# Shaping a minibinder for AfsQ1

The starting design is a 73-residue minibinder that rests two helices against AfsQ1, a bacterial transcriptional regulatory protein. Its second helix covers a largely hydrophobic patch, while its first runs along a more polar rim.

Target sequence: MSEKKILFVDDEVQILQMLEEAFKLYDYKVLTAESAESALEILAKESIMVMFLDLKLPGMSGIDLCRQIRKKNQIAVIHALTGYSNFFGLLECRSAGFDDFFIKPVGLKALFKAAESAFEKIERWKVFEYDLA

Starting binder: NEKKKEKKEFKKELKKIIKFLLKTIKKIRKKIEKGDIDDEEKKKIKKILAILLIILYDEWTDFQKLEDEEENQ

All structures and outcomes here are computed rather than measured, with each change judged by how a prediction model rates the interface. Every round alters the parent sequence, meaning the best design so far.

## Round 1

What follows from Thr61→Ser, Gln64→Leu and Glu69→Val in the binder's second helix? Thr61 grazes target Ile15, Pro105 and Val106, Gln64 just reaches target Glu12, and Glu69 has no lasting contact.

The modelled interaction gets stronger, and this becomes the parent sequence. Leu64 settles against target Glu12 and Ile15, while Ser61 and Val69 stay peripheral. Better hydrophobic cover of Ile15 is a plausible cause, though no change is tested alone.

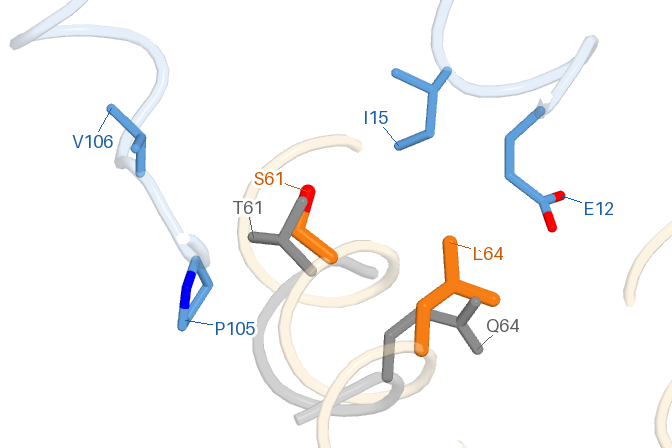
Gln64→Leu and Thr61→Ser, old side chains gray and new ones orange, with target Glu12, Ile15, Pro105 and Val106 in blue. Here and below, any dashes link polar atoms that lie close in one sampled model; only those that persist from model to model count as bonds in the text.

## Round 2

How does the first helix respond to Leu22→Tyr, Lys26→Ile and Glu33→His? Leu22 lies against target Gln17 and Met18, Lys26 meets target Glu21, and Glu33 brushes target Lys24.

By the model, binding is far less likely. The binder cannot be placed reliably, so contacts offer no explanation, though tyrosine may be too bulky here.

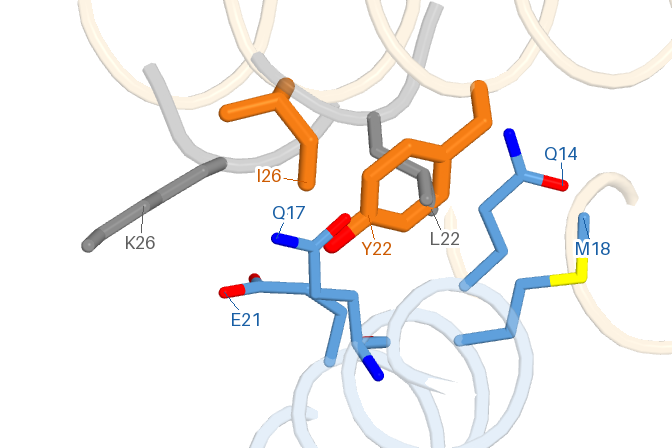
Leu22→Tyr and Lys26→Ile beside target Gln17, Met18 and Glu21.

## Round 3

What about Leu49→Ile, Leu56→Ala and Asp62→Glu in the second helix? The leucines rest on target Leu25 and Met18 respectively, and Asp62 skims target Pro105.

The modelled interaction weakens. All three new residues keep the same partners, so the cause is unclear; the reshaped hydrophobic side chains may fit less snugly.

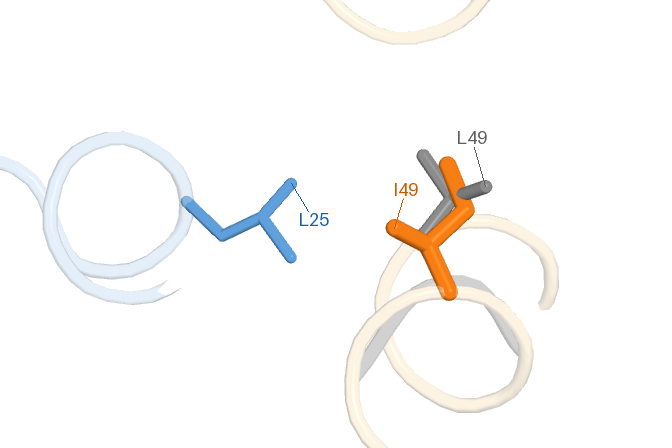
Leu49→Ile beside target Leu25.

## Round 4

Binder Lys26 touches target Glu21, Ala50 faces target Tyr26, and Leu53 covers target Glu21 and Ala22. Where do Lys26→Glu, Ala50→Gln and Leu53→Ser lead?

They give a much weaker modelled interaction. Gln50 hydrogen-bonds to the backbone of target Leu25, but Glu26 puts a negative charge beside target Glu21, and Ser53 retains only Ala22. Repulsion and lost hydrophobic bulk probably outweigh the new bond.

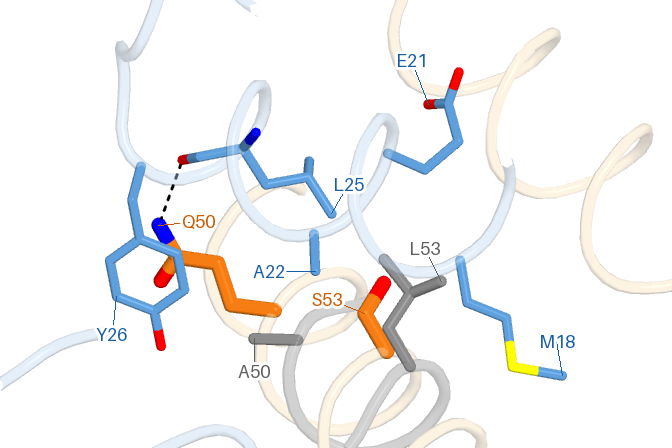
Leu53→Ser and Ala50→Gln with target Glu21, Ala22, Leu25 and Tyr26.

## Round 5

What happens with Arg29→Lys, Glu33→Gln and Asp58→Pro? On the first helix, Arg29 forms a salt bridge with target Glu21 and lies along target Lys24 and Leu25, with Glu33 grazing Lys24. On the second, Asp58 hydrogen-bonds to the backbone of target Leu108.

The design is far less likely to bind, by the model, and no dependable arrangement emerges. Proline could distort the helix, and lysine may substitute poorly for arginine.

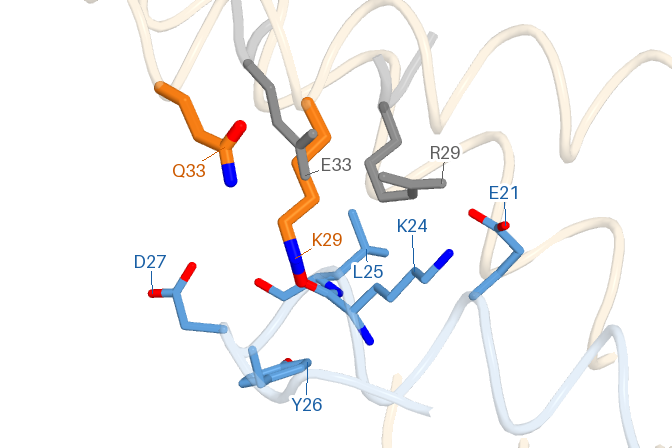
Arg29→Lys and Glu33→Gln near target Glu21, Lys24 and Leu25.

## Round 6

How do Arg29→Gln, Glu33→Thr and Tyr57→Met fare? Arg29 and Glu33 sit at the rim as before, while Tyr57 nestles among target Ile15, Met18, Leu19, Leu108 and Leu111.

The modelled interaction weakens sharply. Gln29 lacks the salt bridge, Met57 misses target Leu108 and Leu111, and binder Asp58 loses its hydrogen bond. Losing the charge, the ring or both could be responsible.

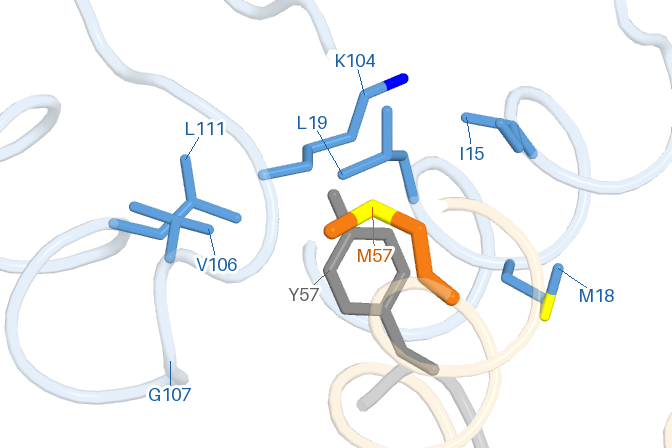
Tyr57→Met among target Ile15, Met18, Leu19 and Leu111.

## Round 7

What do Glu41→Lys, Ala50→Val and Asp68→Glu do? Of these second-helix residues, only Ala50 steadily touches the target, at Tyr26.

Binding becomes more likely, by the model, and all three changes enter the parent sequence. Val50 reaches target Leu25 and Phe112 as well as Tyr26, while the others make little or no contact. Valine probably fills hydrophobic space that alanine leaves open.

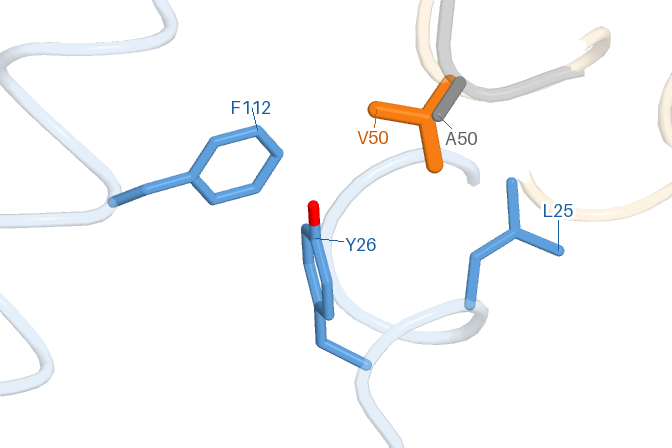
Ala50→Val with target Leu25, Tyr26 and Phe112.

## Round 8

On the first helix, Lys15 touches target Gln14 and Thr24 has no steady partner; on the second, Tyr57 occupies its hydrophobic pocket. What comes of Lys15→Gln, Thr24→Lys and Tyr57→Phe?

The modelled interaction is about the same, so the parent sequence stays. Gln15 makes a backbone hydrogen bond with target Gln14, and Phe57 keeps the pocket contacts while adding target Gly107. The tyrosine hydroxyl appears dispensable.

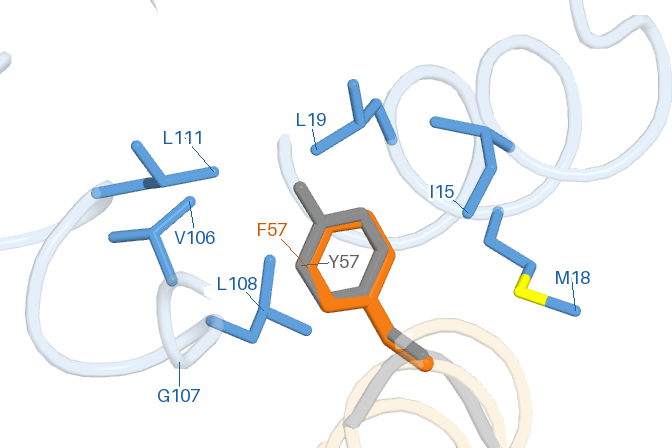
Tyr57→Phe among target Ile15, Met18, Leu19, Leu108 and Leu111.

## Round 9

What is the effect of Trp60→Tyr, Asp62→Gln and Lys65→Tyr, late in the second helix? Trp60 covers target Ile15 and Met18, while Lys65 leans on target Pro105, which Asp62 only brushes.

The modelled interaction strengthens, and the trio is carried forward. Tyr60 keeps tryptophan's partners, adds target Gln14 and hydrogen-bonds to target Glu12; Tyr65 lies against Pro105. A ring with a polar tip suits the edge of a hydrophobic patch, and rings sit well on proline, so either tyrosine may contribute.

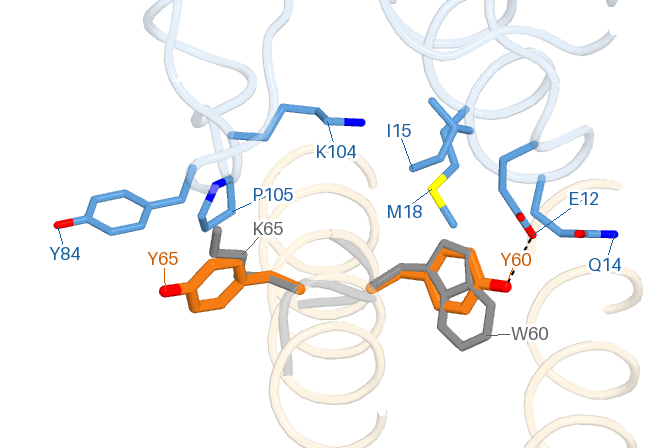
Trp60→Tyr and Lys65→Tyr with target Glu12, Gln14, Ile15, Met18 and Pro105.

## Round 10

Binder Ile25 grazes target Glu21, Leu53 spans target Met18, Glu21 and Ala22, and Leu56 also meets Met18. How do Ile25→Leu, Leu53→Glu and Leu56→Val play out?

The model finds binding far less likely and settles on no clear placement. Glu53 is the main suspect, since it would bury a negative charge next to target Glu21.

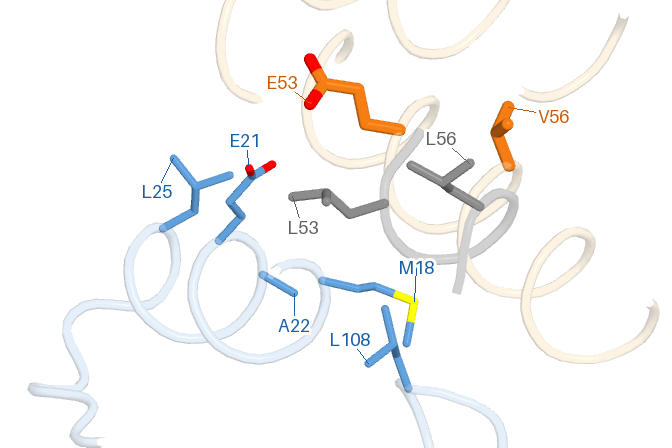
Leu53→Glu and Leu56→Val near target Met18, Glu21 and Ala22.

## Round 11

What if Lys15→Gln and Tyr57→Phe come with Leu53→Ile? Lys15 now forms a salt bridge with target Glu12, and Leu53 and Tyr57 both border target Met18.

Predicted binding holds level, and nothing is kept. Gln15 trades the bridge for a hydrogen bond to target Gln14. Ile53 and Phe57 preserve their positions' contacts, which probably explains the tolerance, although binder Leu56 leaves Met18.

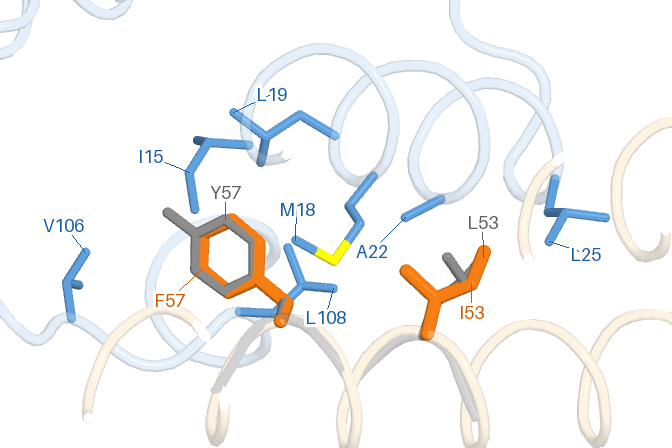
Tyr57→Phe and Leu53→Ile with target Ile15, Met18, Ala22 and Leu108.

## Round 12

And if Leu53→Ile and Tyr57→Phe come with Lys23→Arg, at a first-helix position without steady target contact?

The modelled interaction again hardly shifts, leaving the parent sequence in place. Arg23 finds no partner, and Ile53 and Phe57 hold the same contacts, suggesting that similar hydrophobic shapes serve equally well.

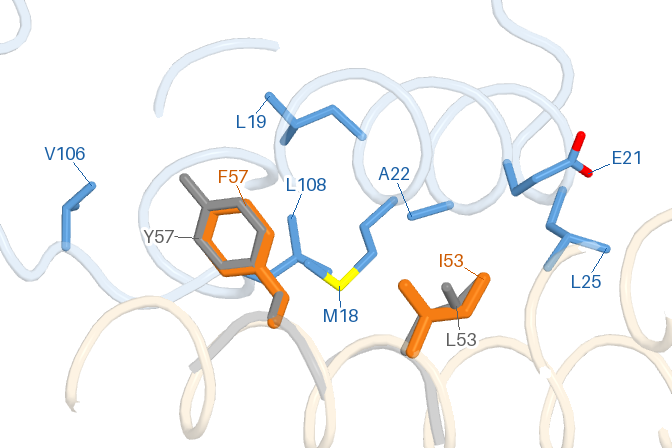
Tyr57→Phe and Leu53→Ile with target Met18, Leu19, Glu21 and Ala22.

## Round 13

Binder Leu49 rests on target Leu25, Ser61 skims target Ile15, Pro105 and Val106, and Leu64 covers target Glu12 and Ile15. What results from Leu49→Arg, Ser61→Thr and Leu64→Gln?

Binding is much less likely, by the model. Gln64 only grazes its partners. Arg49 still meets Leu25, but the salt bridge from binder Lys46 to target Asp27 disappears, as does Val50's contact with target Phe112. Undoing part of round 1 and putting a charge on a hydrophobic site may both cost.

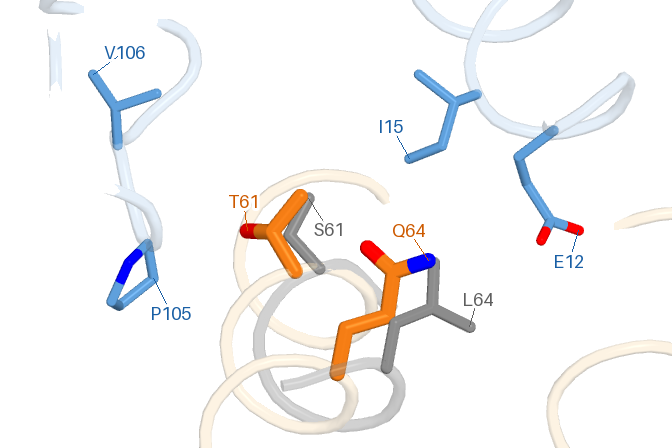
Leu64→Gln and Ser61→Thr beside target Glu12, Ile15, Pro105 and Val106.

## Round 14

How does the design take Lys15→Gln, Lys30→Ile and Glu67→Ile? Only Lys15 engages the target, through Glu12 and Gln14.

The modelled interaction is essentially unchanged, and the changes are dropped. Gln15 hydrogen-bonds to target Gln14, while binder Lys11 takes over the bridge to Glu12, perhaps compensating. Neither isoleucine makes lasting contact.

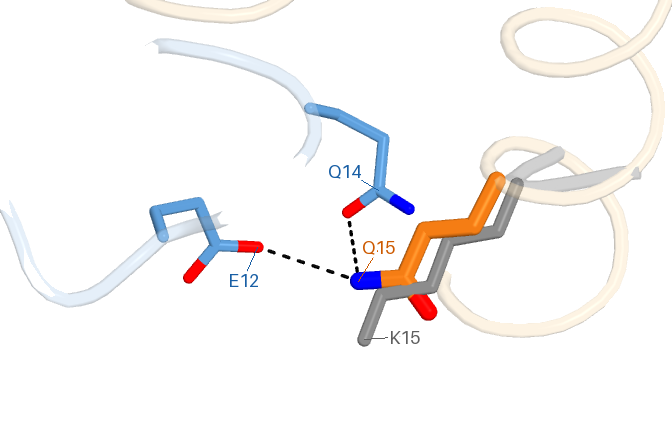
Lys15→Gln beside target Glu12 and Gln14.

## Round 15

What do Lys26→Leu, Ile54→Tyr and Leu56→Val bring? Lys26 touches target Glu21; on the second helix, Ile54 lies against target Leu108, Lys109 and Phe112, and Leu56 against target Met18.

By the model, this design is less likely to bind. Leu26 scarcely reaches Glu21, while Tyr54 and Val56 keep their partners. Binder Asp58 slips off target Gly107, but that also happens in round 12, so the contacts give no clear cause.

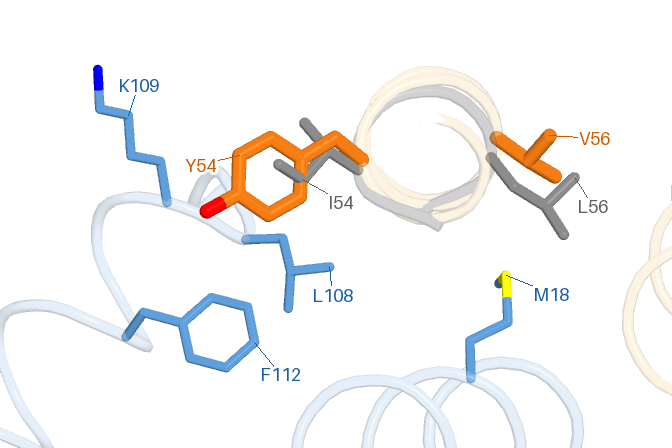
Ile54→Tyr and Leu56→Val with target Met18, Leu108, Lys109 and Phe112.

## Round 16

Binder Leu22 and Leu56 meet target Met18 from different helices, and Lys26 meets target Glu21. What follows Leu22→Phe, Lys26→Asn and Leu56→Tyr?

The modelled interaction gets far weaker. Phe22 extends to Glu21, but Asn26 and Tyr56 keep only glancing contacts. The space around Met18 may be too tight for these extra rings.

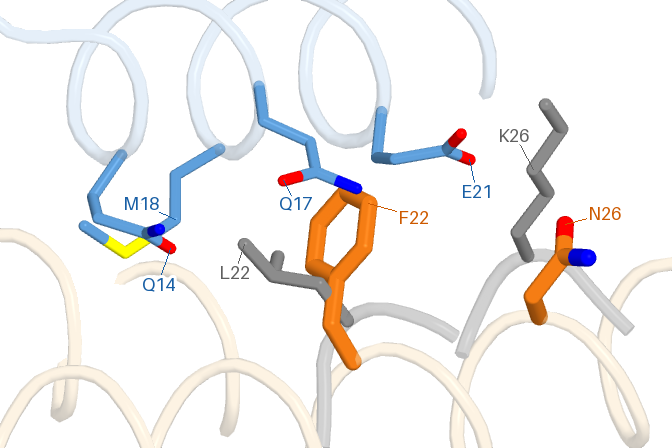
Leu22→Phe and Lys26→Asn near target Gln17, Met18 and Glu21.

## Round 17

How do Arg29→Lys, Leu49→Val and Leu53→Val turn out? Arg29 bridges to target Glu21 and shares target Leu25 with Leu49, while Leu53 spans target Met18, Glu21 and Ala22.

The predicted likelihood of binding falls steeply. Lys29 keeps the bridge but leaves target Lys24, Val49 still touches Leu25, Val53 loses Glu21, and binder Lys46 parts from target Asp27. Shortening several side chains together may loosen the fit.

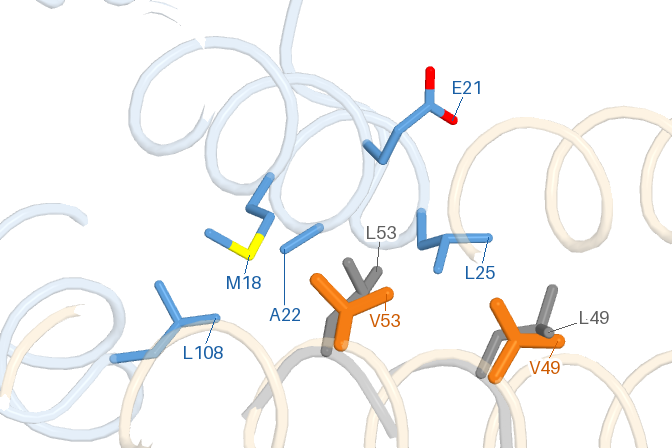
Leu53→Val and Leu49→Val with target Met18, Glu21, Ala22 and Leu25.

## Round 18

What happens when Leu53→Val accompanies Leu22→Val and Lys26→Gly? Leu22 touches target Gln17 and Met18, and Lys26 and Leu53 both reach target Glu21.

The modelled interaction stays about level, and the parent sequence stands. Val22 gains Glu21, while Gly26 hardly reaches it and Val53 loses it. Lys26 therefore seems expendable, and Val53 alone probably does not explain round 17.

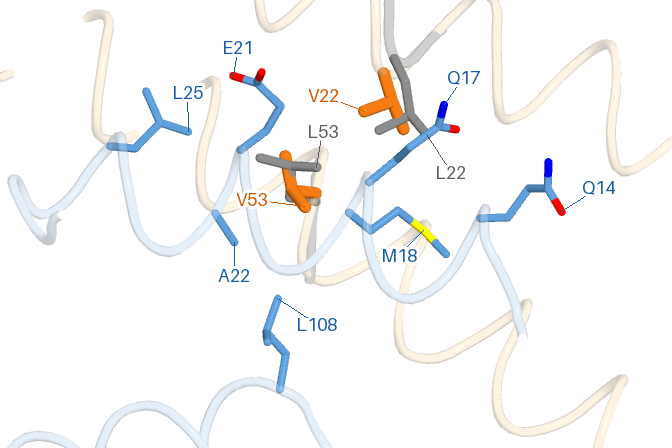
Leu53→Val and Leu22→Val with target Gln17, Met18, Glu21 and Ala22.

## The resulting design

The best design combines the changes from rounds 1, 7 and 9. It is far more likely to bind than the start, by the model, and its interface is predicted with confidence.

Final binder: NEKKKEKKEFKKELKKIIKFLLKTIKKIRKKIEKGDIDDEKKKKIKKILVILLIILYDEYSQFLYLEEVEENQ

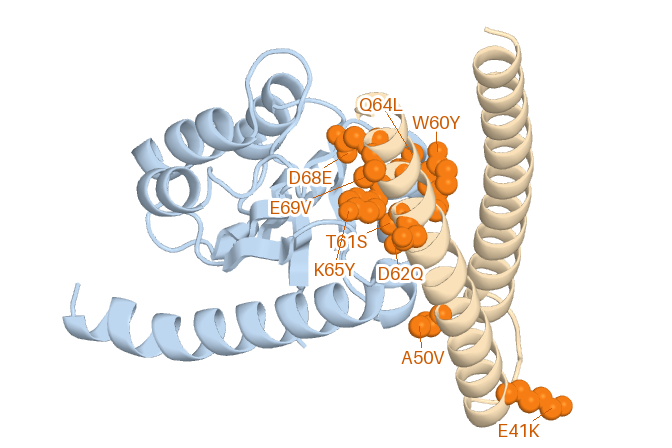
The whole final complex, with the target pale blue, the binder pale orange and side chains that differ from the start as orange spheres.

## What AfsQ1 wants from a binder

The predictions favor a hydrophobic face on the second helix: Leu49 and Val50 over target Leu25, leucine or isoleucine at 53 over target Met18 and Ala22, Ile54 against target Leu108 and Phe112, and Leu56 beside Met18. Tyrosine or phenylalanine suits position 57. Further along, they favor Tyr60 and Leu64 over target Glu12 and Ile15, with Tyr65 on target Pro105.

At the rim, the favored designs keep Arg29 paired with target Glu21, Lys46 with target Asp27, and Asp58 with the backbone of target Leu108. Position 22 suits a modest aliphatic side chain, and position 15 accepts lysine or glutamine.

Because changes come in groups, individual blame is uncertain. Still, the predictions argue against serine or glutamate at 53, rings at 22, 54 or 56, proline at 58, a negative charge facing target Glu21, and replacing binder Arg29, Leu49 or Leu56.